The target is an antibiotic biosynthesis monooxygenase family protein from Sporolactobacillaceae.

Target sequence: MFVTNACFEVDKAGEDRLKAKARKNEQDIQGASGLVSYECWRTDHKDTIEYVFVSKWEKQDHFKAWISRDAHVEEHKARRQRKKESGVEPQYPFKKTLRFYEVVEPDQTEQV

Starting binder sequence: QSLLDMSDKELEELMKEVKKMDEDEIKKIAKKYADEAENESPEARKLALAFVFLVVEGDPDERDEDLKALKSFARELKKRRNQ

A model of the two together, with the target as the first chain:
């Protein structure tokens, strides 16, 4: 199994935008091909908030298809166009960190 | 040329160009590097995935942070390839 850990860190004043992203991600990822599990973790720091989007996939190619799907790209395009037209500009950019993992299987034992 | 073969300077130049791109151009360049990595090493494929994620998710004002993440990941993957 292939695991992704996508960490997004933002100034506390910008948390609402990150929270909205987390809600959207949860909605959109339901039923994604090859998805095993999905979680979103949150913690705060002194001046920032950190969200971690953790997704487990049967194969790396399932994650590739997920991040490069046409609907996702078109949604980002539309979002950026709406920001340009509305004149609302975010002041709090996301700092992103991406880590990939393979699942280490424990010794197989019968469930008690 | 895979992203994993690029120097830090070449990655910096790539991200400067991405900063100027519109979304259609970003889609094309992301697909280009993802497709070129398909038959490359596992490390090259992982770096291409990171690139696609960063450029699709991010806005132009996030590209400096995106470059830092990409360079850090590329450095780690290059060490693994050389061992």
């Amino acid at each position: 199994m292939f695991v992704t850990n996508a960490c997004f860190e933002v100034d506390k004043a910008g948390e609402d935008r990150l929270k909205a992203k987390a809600r959207k991600n949860e909605q959109d990822i339901q039923g994604a091909s090859g998805l095993v599990s999905y979680e979103c973790w949150r913690t705060d720091h002194k001046d920032t908030i950190e969200y971690v989007f953790v997704s487990k996939w049967e194969k790396q190619d399932h994650f590739k298809a997920w991040i490069s799907r046409d609907a996702h790209v078109e949604e980002h395009k539309a979002r950026r166009q709406r920001k340009k037209e509305s004149g609302v500009e975010p002041q709090y950019p996301f700092k992103k960190t991406l880590r990939f993992y393979e699942v280490v299987e424990p010794d197989q034992t019968e469930q008690v | 040329q895979s992203l994993l073969d690029m120097s830090d300077k070449e990655l910096e130049e790539l991200m400067k160009e991405v900063k100027k791109m519109d979304e259609d151009e970003i889609k094309k360049i992301a697909k280009k590097y993802a497709d070129e990595a398909e038959n490359e090493s596992p490390e090259a494929r992982k770096l291409a995935l990171a690139f696609v994620f960063l450029v699709v998710e991010g806005d132009p004002d996030e590209r400096d942070e995106d470059l830092k993440a990409l360079k850090s990941f590329a450095r780690e993957l290059k060490k693994r390839r050389n061992q």

Nothing here is measured at the bench: the structures and the effects on binding are all computed predictions.

## Trial 1: K31R

The starting binder is the first baseline, the design against which a swap is judged. Its K31, on helix 2, has no lasting contact with the target. With K31R, predicted binding is unchanged. The arginine only grazes target S68, so trading one long positive side chain for another probably adds little, and K31 stays.

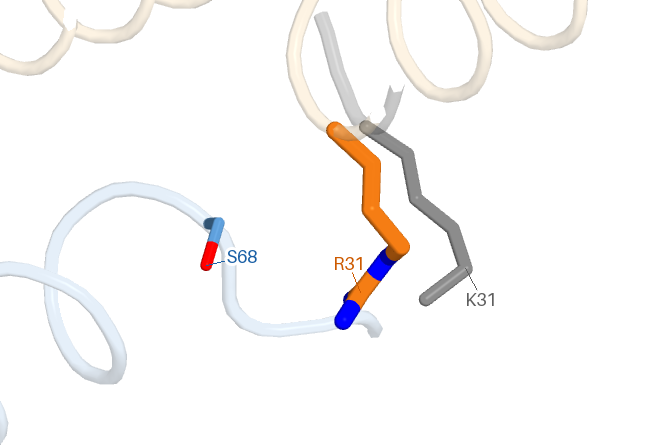
K31R near target S68, with the old side chain in gray, the new one in orange and target residues in blue. Each close-up shows one of several predicted models, with close polar atoms joined by dashes; the description keeps to bonds found in a majority of the models.

## Trial 2: F53A

F53A removes a ring from binder helix 3 that rests against target A6, F8, I67 and L98. Predicted affinity decreases. Alanine only just reaches I67 and L98, and new contacts nearby, such as binder A50 with target F100, do not compensate. This hydrophobic patch appears to need a large side chain to cover it, and F53 is retained.

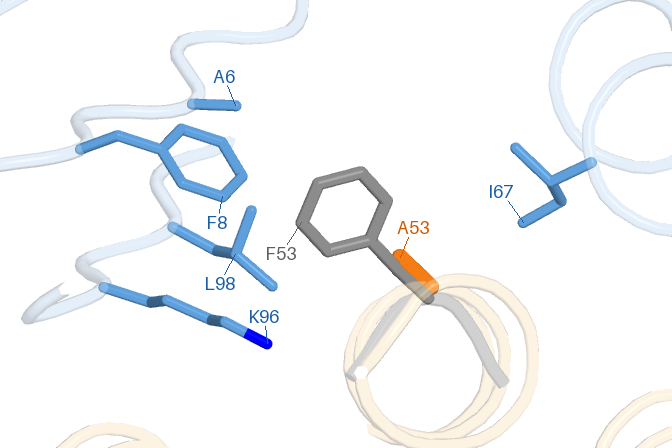
F53A among target A6, F8, I67, K96 and L98.

## Trial 3: E23D

Binder E23, on helix 2, lies against target K77 and R80 and forms a salt bridge with the latter. Shortening it through E23D is predicted to be harmless. Aspartate still touches K77 and pairs with R80, which suggests that either acid can play this role. The baseline does not change.

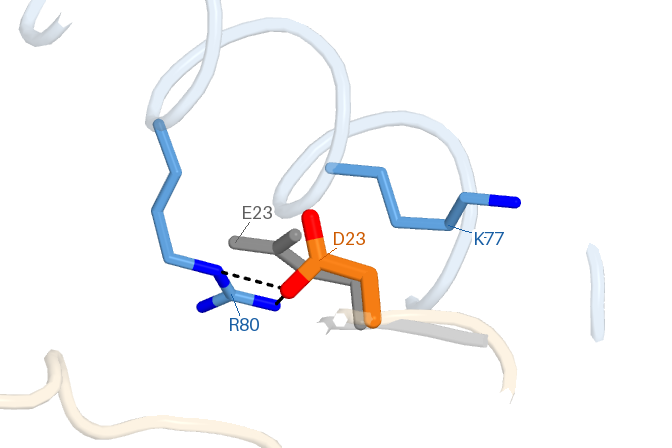
E23D beside target K77 and R80.

## Trial 4: D59Y

D59Y replaces an acid in the loop between binder helices 3 and 4, where it forms salt bridges with target R80 and K83. Predicted binding stays about the same. The tyrosine leans on target R17 and H76 instead, and this packing may offset the lost charge pairs. The swap is not adopted.

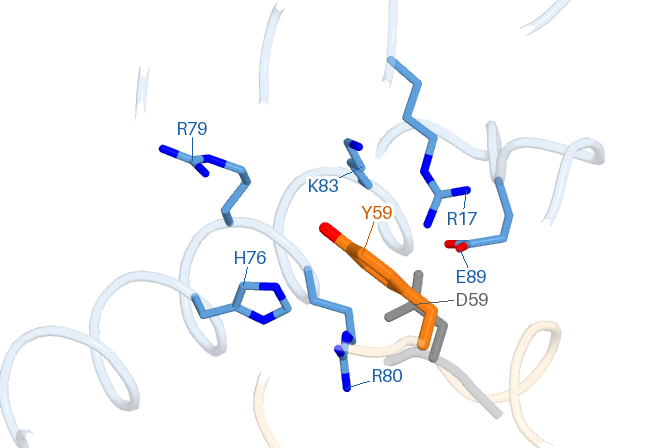
D59Y with target R17, H76, R79, R80, K83 and E89.

## Trial 5: E62Y

In the same loop, binder E62 forms salt bridges with target R17 and K96, touches P93 and F94, and hydrogen-bonds to the F94 backbone. The E62Y variant is a poorer predicted binder. Tyrosine keeps only the P93 contact, while binder D61 comes close to target E89, another acid. The lost polar network is the likely cost, and E62 remains.

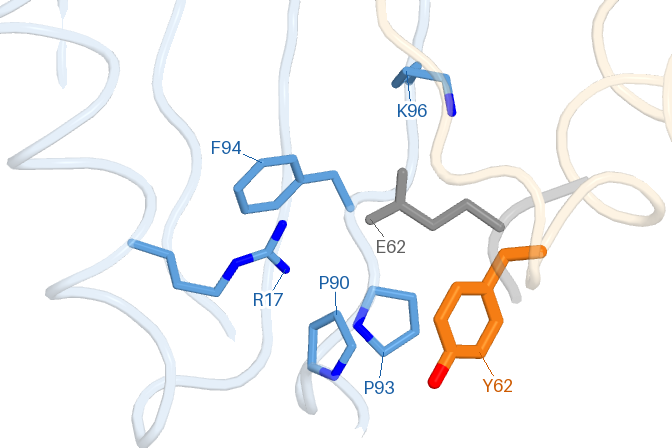
E62Y with target R17, P90, P93, F94 and K96.

## Trial 6: F53Y

F53Y adds a hydroxyl to the binder ring that covers target A6, F8, I67 and L98. Predicted affinity holds steady. Tyrosine keeps all of those partners, and neighbors on helix 3 add contacts, including binder L49 with target F63. Read alongside F53A, this suggests that the ring's bulk matters and the hydroxyl is merely tolerated. The baseline keeps phenylalanine.

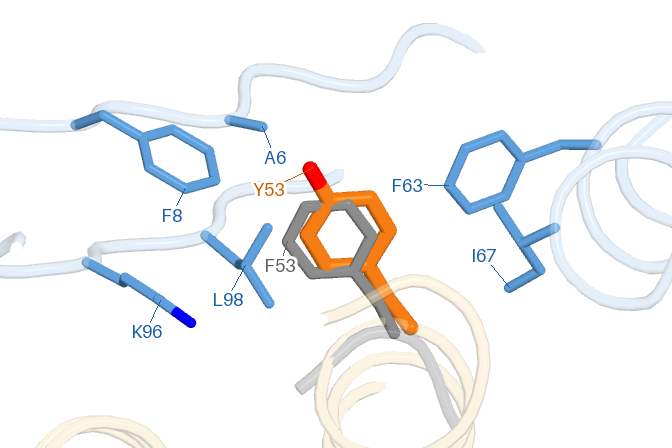
F53Y among target A6, F8, F63, I67, K96 and L98.

## Trial 7: D66W

Binder D66, on helix 4, forms a salt bridge with target K96. D66W is predicted to diminish binding severely and is discarded. The binder can no longer be placed reliably on the target, so there are no new contacts to interpret. Losing the charge pair, forcing in a bulky ring, or both could be responsible.

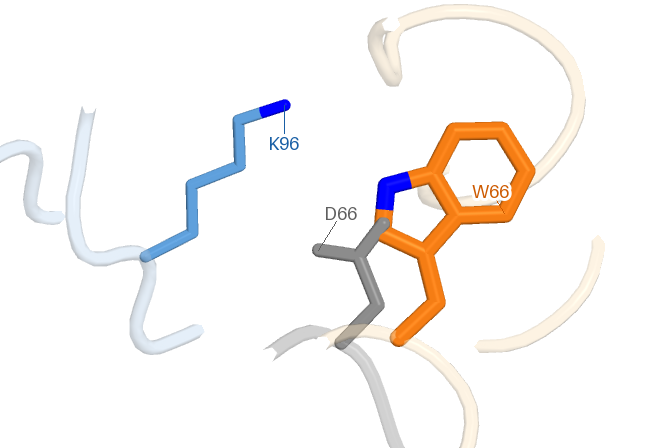
D66W shown with target K96.

## Trial 8: E65D

E65D shortens another helix 4 acid, one that lies against target K95. Predicted binding is essentially unchanged. Aspartate only brushes K95, while binder F53 picks up a contact with target K96. Close packing against K95 seems dispensable, but with no gain from the swap, E65 stays.

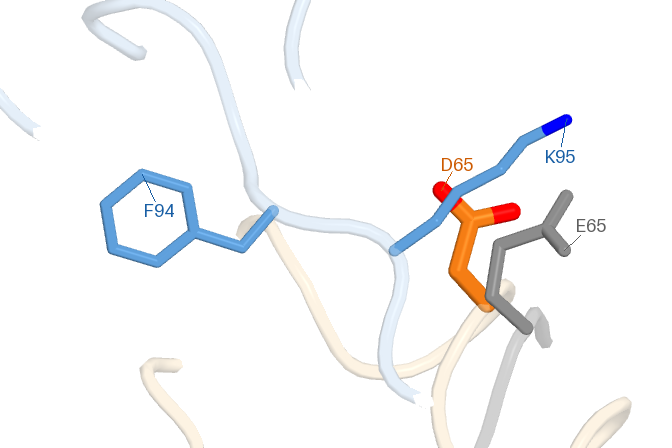
E65D near target F94 and K95.

## Trial 9: K46S

Binder K46, on helix 3, meets the ring of target F100. K46S is predicted to be harmless. The much smaller serine still touches F100, so the contact apparently needs neither the length nor the charge of lysine. The baseline is left as it is.

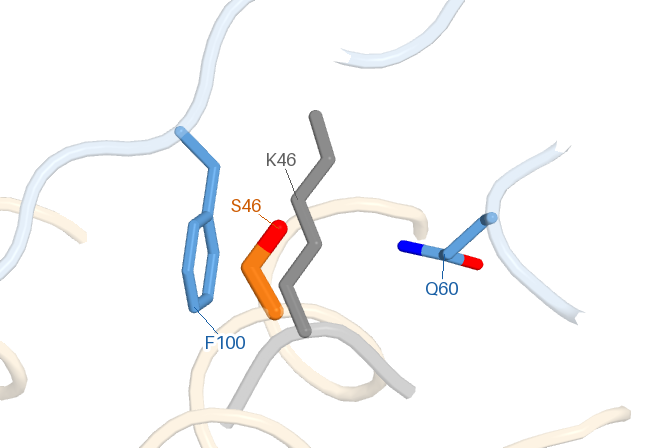
K46S near target Q60 and F100.

## Trial 10: G58Y

G58Y puts a large ring on a binder loop residue whose backbone hydrogen-bonds to target R80. Predicted binding is reduced, and the swap is dropped. The backbone bond survives, the ring settles against R80, and binder E57 gains a hydrogen bond to target H76, so the contacts do not explain the loss. One possibility is that so bulky a residue strains the loop.

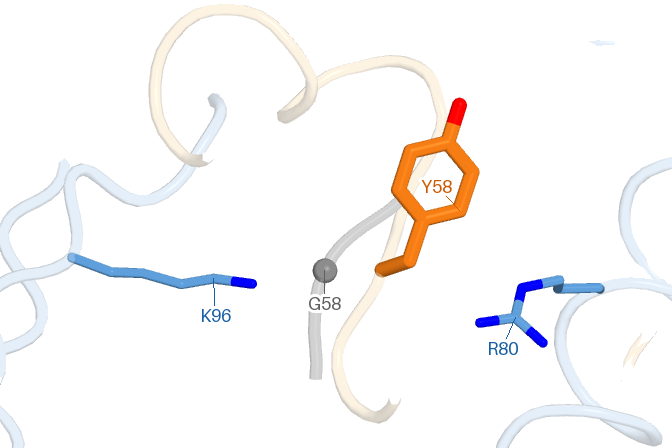
G58Y with target R80 and K96.

## Trial 11: D24S

On helix 2, binder D24 forms a salt bridge with target K77 but also sits near the negative charge of target E74. D24S leaves predicted affinity where it is. Serine has no persistent contact with the target, so removing an attraction and a repulsion together may cancel out. D24 is retained.

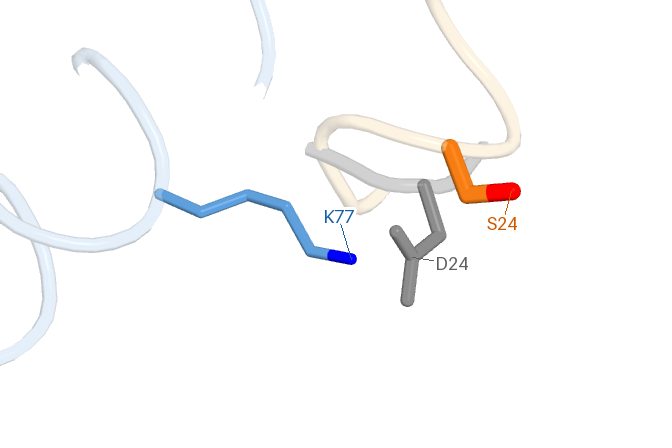
D24S near target K77.

## Trial 12: K27L

Binder K27, also on helix 2, pairs with target D70 and touches V73. K27L makes no appreciable difference to predicted binding. Leucine preserves the V73 contact, while binder K31 takes over the salt bridge to D70 and meets target S68. A neighboring lysine may thus be covering for the missing charge. The swap is not carried forward.

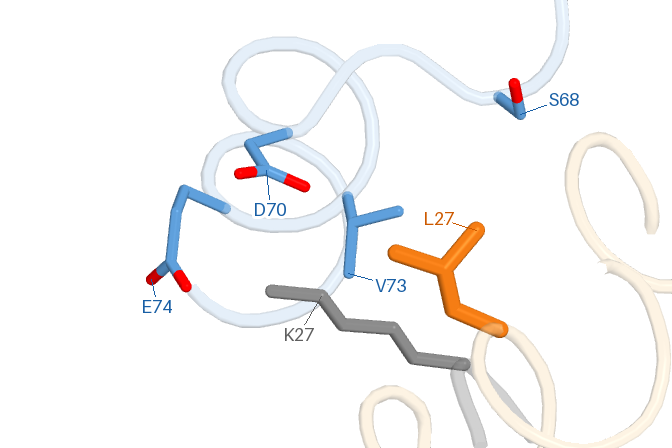
K27L with target S68, D70, V73 and E74.

## Trial 13: G58T

G58T gives a small, branched side chain to the loop glycine whose backbone bonds to target R80. Predicted binding is unchanged. Threonine instead touches target F8 and K96 and hydrogen-bonds to K96, while binder E62 loses its bond to the target F94 backbone. Gains and losses may balance. Compared with G58Y, this suggests the loop accepts a modest side chain more readily than a large ring. Glycine stays.

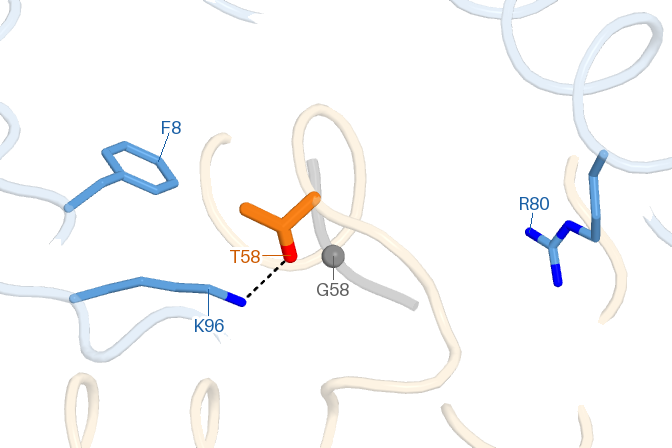
G58T with target F8, R80 and K96.

## Trial 14: A50Y

Binder A50, on helix 3, makes only glancing contact with target L98 and F100. A50Y is predicted to be neither helpful nor harmful. The ring lies along target T97 and L98, and binder R45 gains a hydrogen bond to target Q60. There seems to be room for a larger residue here, but the added contacts bring no predicted benefit, and A50 remains.

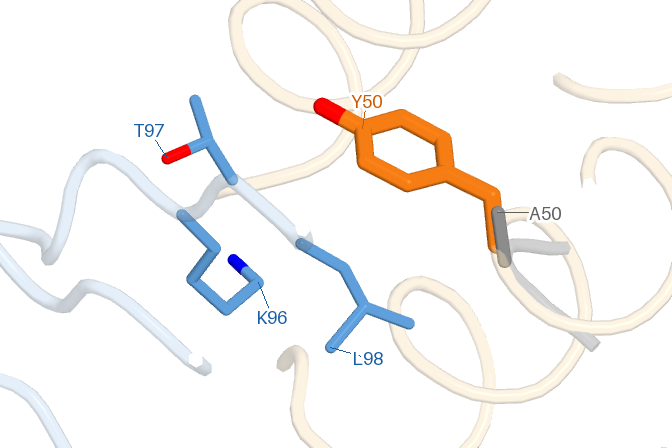
A50Y beside target K96, T97 and L98.

## Trial 15: E57Q

Binder E57, at the end of helix 3, forms a salt bridge with target K21, hydrogen-bonds to H72 and touches K96. E57Q removes its charge while keeping its size. Predicted affinity increases, and this design becomes the baseline.

Glutamine takes different partners, resting against target I67 and hydrogen-bonding to the backbone of I67 and R69. An amide can donate hydrogen bonds to backbone carbonyls, which a charged carboxylate cannot, and that plausibly explains the gain. Other shifts may contribute: binder L49 reaches target F63, and binder D59 pairs with target R17.

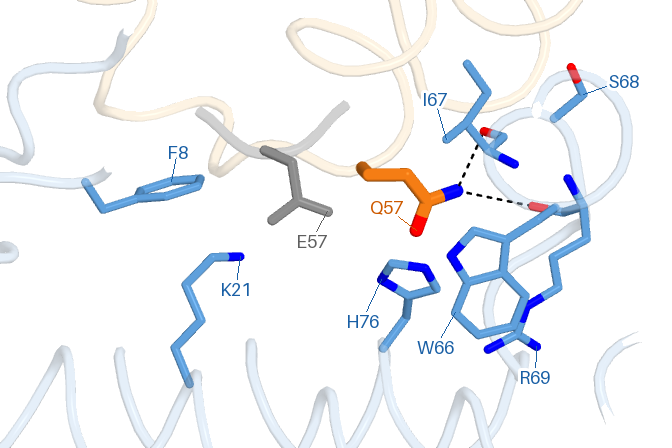
E57Q with target F8, K21, W66, I67, S68, R69 and H76.

## Trial 16: E23N

In the baseline carrying E57Q, binder E23 touches target H76 and forms a salt bridge with R80. E23N is predicted to boost binding, making E57Q+E23N the baseline.

Asparagine sits against target V73, and binder V56 now meets target S68. Meanwhile binder D59 loses its bridge to target R17, and binder E62 lets go of target F94. Since E23D keeps the R80 pairing and is neutral, losing the charge probably matters more than shortening the side chain, perhaps by letting the binder settle differently. The two swaps are made on different baselines, however, so the comparison is imperfect.

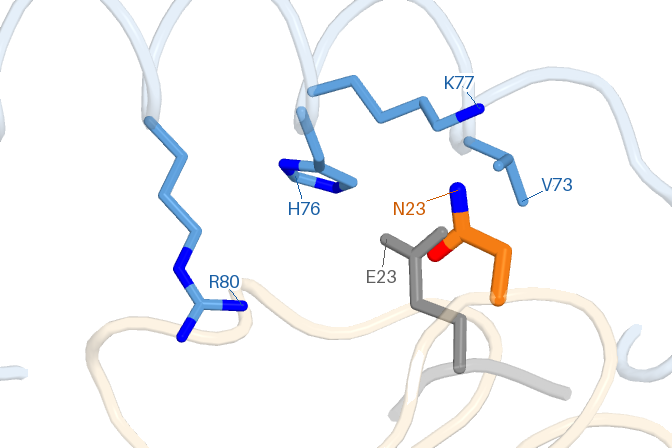
E23N with target V73, H76, K77 and R80.

## Trial 17: V56L

V56L lengthens the helix 3 residue that now rests against target S68. The swap is predicted to be harmful. Leucine keeps that contact and reaches target A71, but binder Q57 loses its hydrogen bonds to target R69, and binder E62 no longer lies against target K96. The extra bulk probably nudges the adjacent glutamine out of position. Valine is kept.

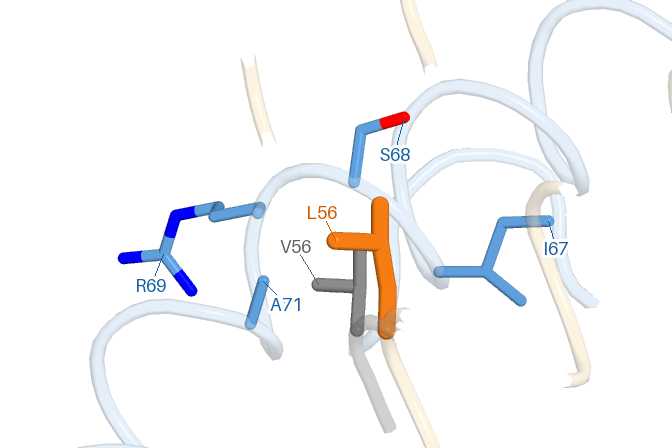
V56L with target I67, S68, R69 and A71.

## Trial 18: Q57D

Binder Q57 nestles against target I67 and R69 and hydrogen-bonds to both. Q57D, which installs a shorter, negative side chain, gives a poorer predicted binder. Aspartate pairs with target K21, as the original glutamate does, and makes a backbone hydrogen bond with target H76. The bonds to I67 and R69 vanish, as does the contact of binder V56 with target S68. Both acids fare worse than glutamine, supporting the idea that the amide's hydrogen bonds are worth more than the salt bridge. Q57 stays.

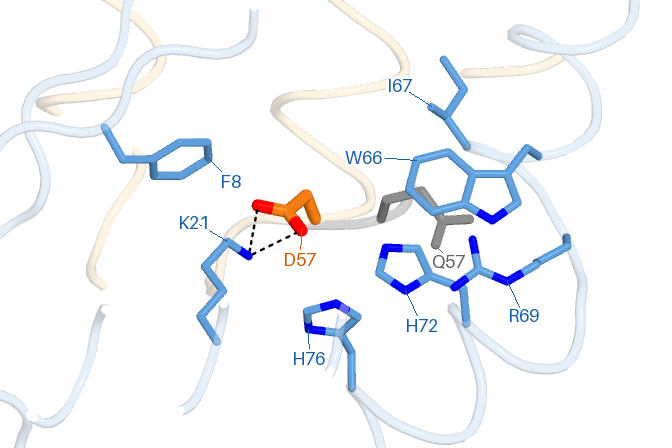
Q57D with target F8, K21, W66, I67, R69, H72 and H76.

## What the predictions favor

The best design is E57Q+E23N. Its predicted binding is greatly improved over the start, and its interface is modelled with confidence.

Final binder sequence: QSLLDMSDKELEELMKEVKKMDNDEIKKIAKKYADEAENESPEARKLALAFVFLVVQGDPDERDEDLKALKSFARELKKRRNQ

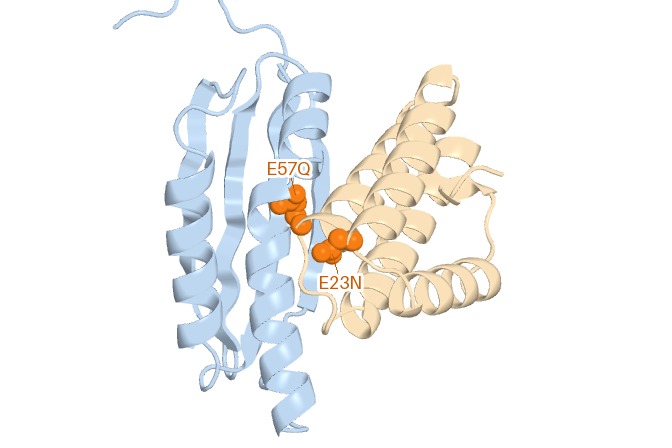
The final complex, with the target in pale blue, the binder in pale orange and the binder's N23 and Q57 side chains as orange spheres.

The predictions favor a hydrophobic center on binder helix 3. Position 53 needs a large side chain, with phenylalanine or tyrosine both covering target A6, F8, I67 and L98. Binder L49, never varied here, extends that center across target F2, F63 and F100. Beside it, glutamine is favored at binder position 57, where it bonds to the backbone of target I67 and R69, along with a compact valine at 56. With Q57 in place, neutral asparagine at binder position 23, next to target V73, is preferred to glutamate.

Acids are favored at binder positions 62, facing target R17 and K96, and 66, facing K96, although only aromatic replacements are tested there. The charges at binder positions 24, 27, 46 and 59 can each be removed at little predicted cost, so a salt bridge in a model is not necessarily an important one. The changes to avoid are shrinking 53 to alanine, placing an acid at 57, enlarging 56 to leucine, and putting a bulky aromatic at 58, 62 or, above all, 66.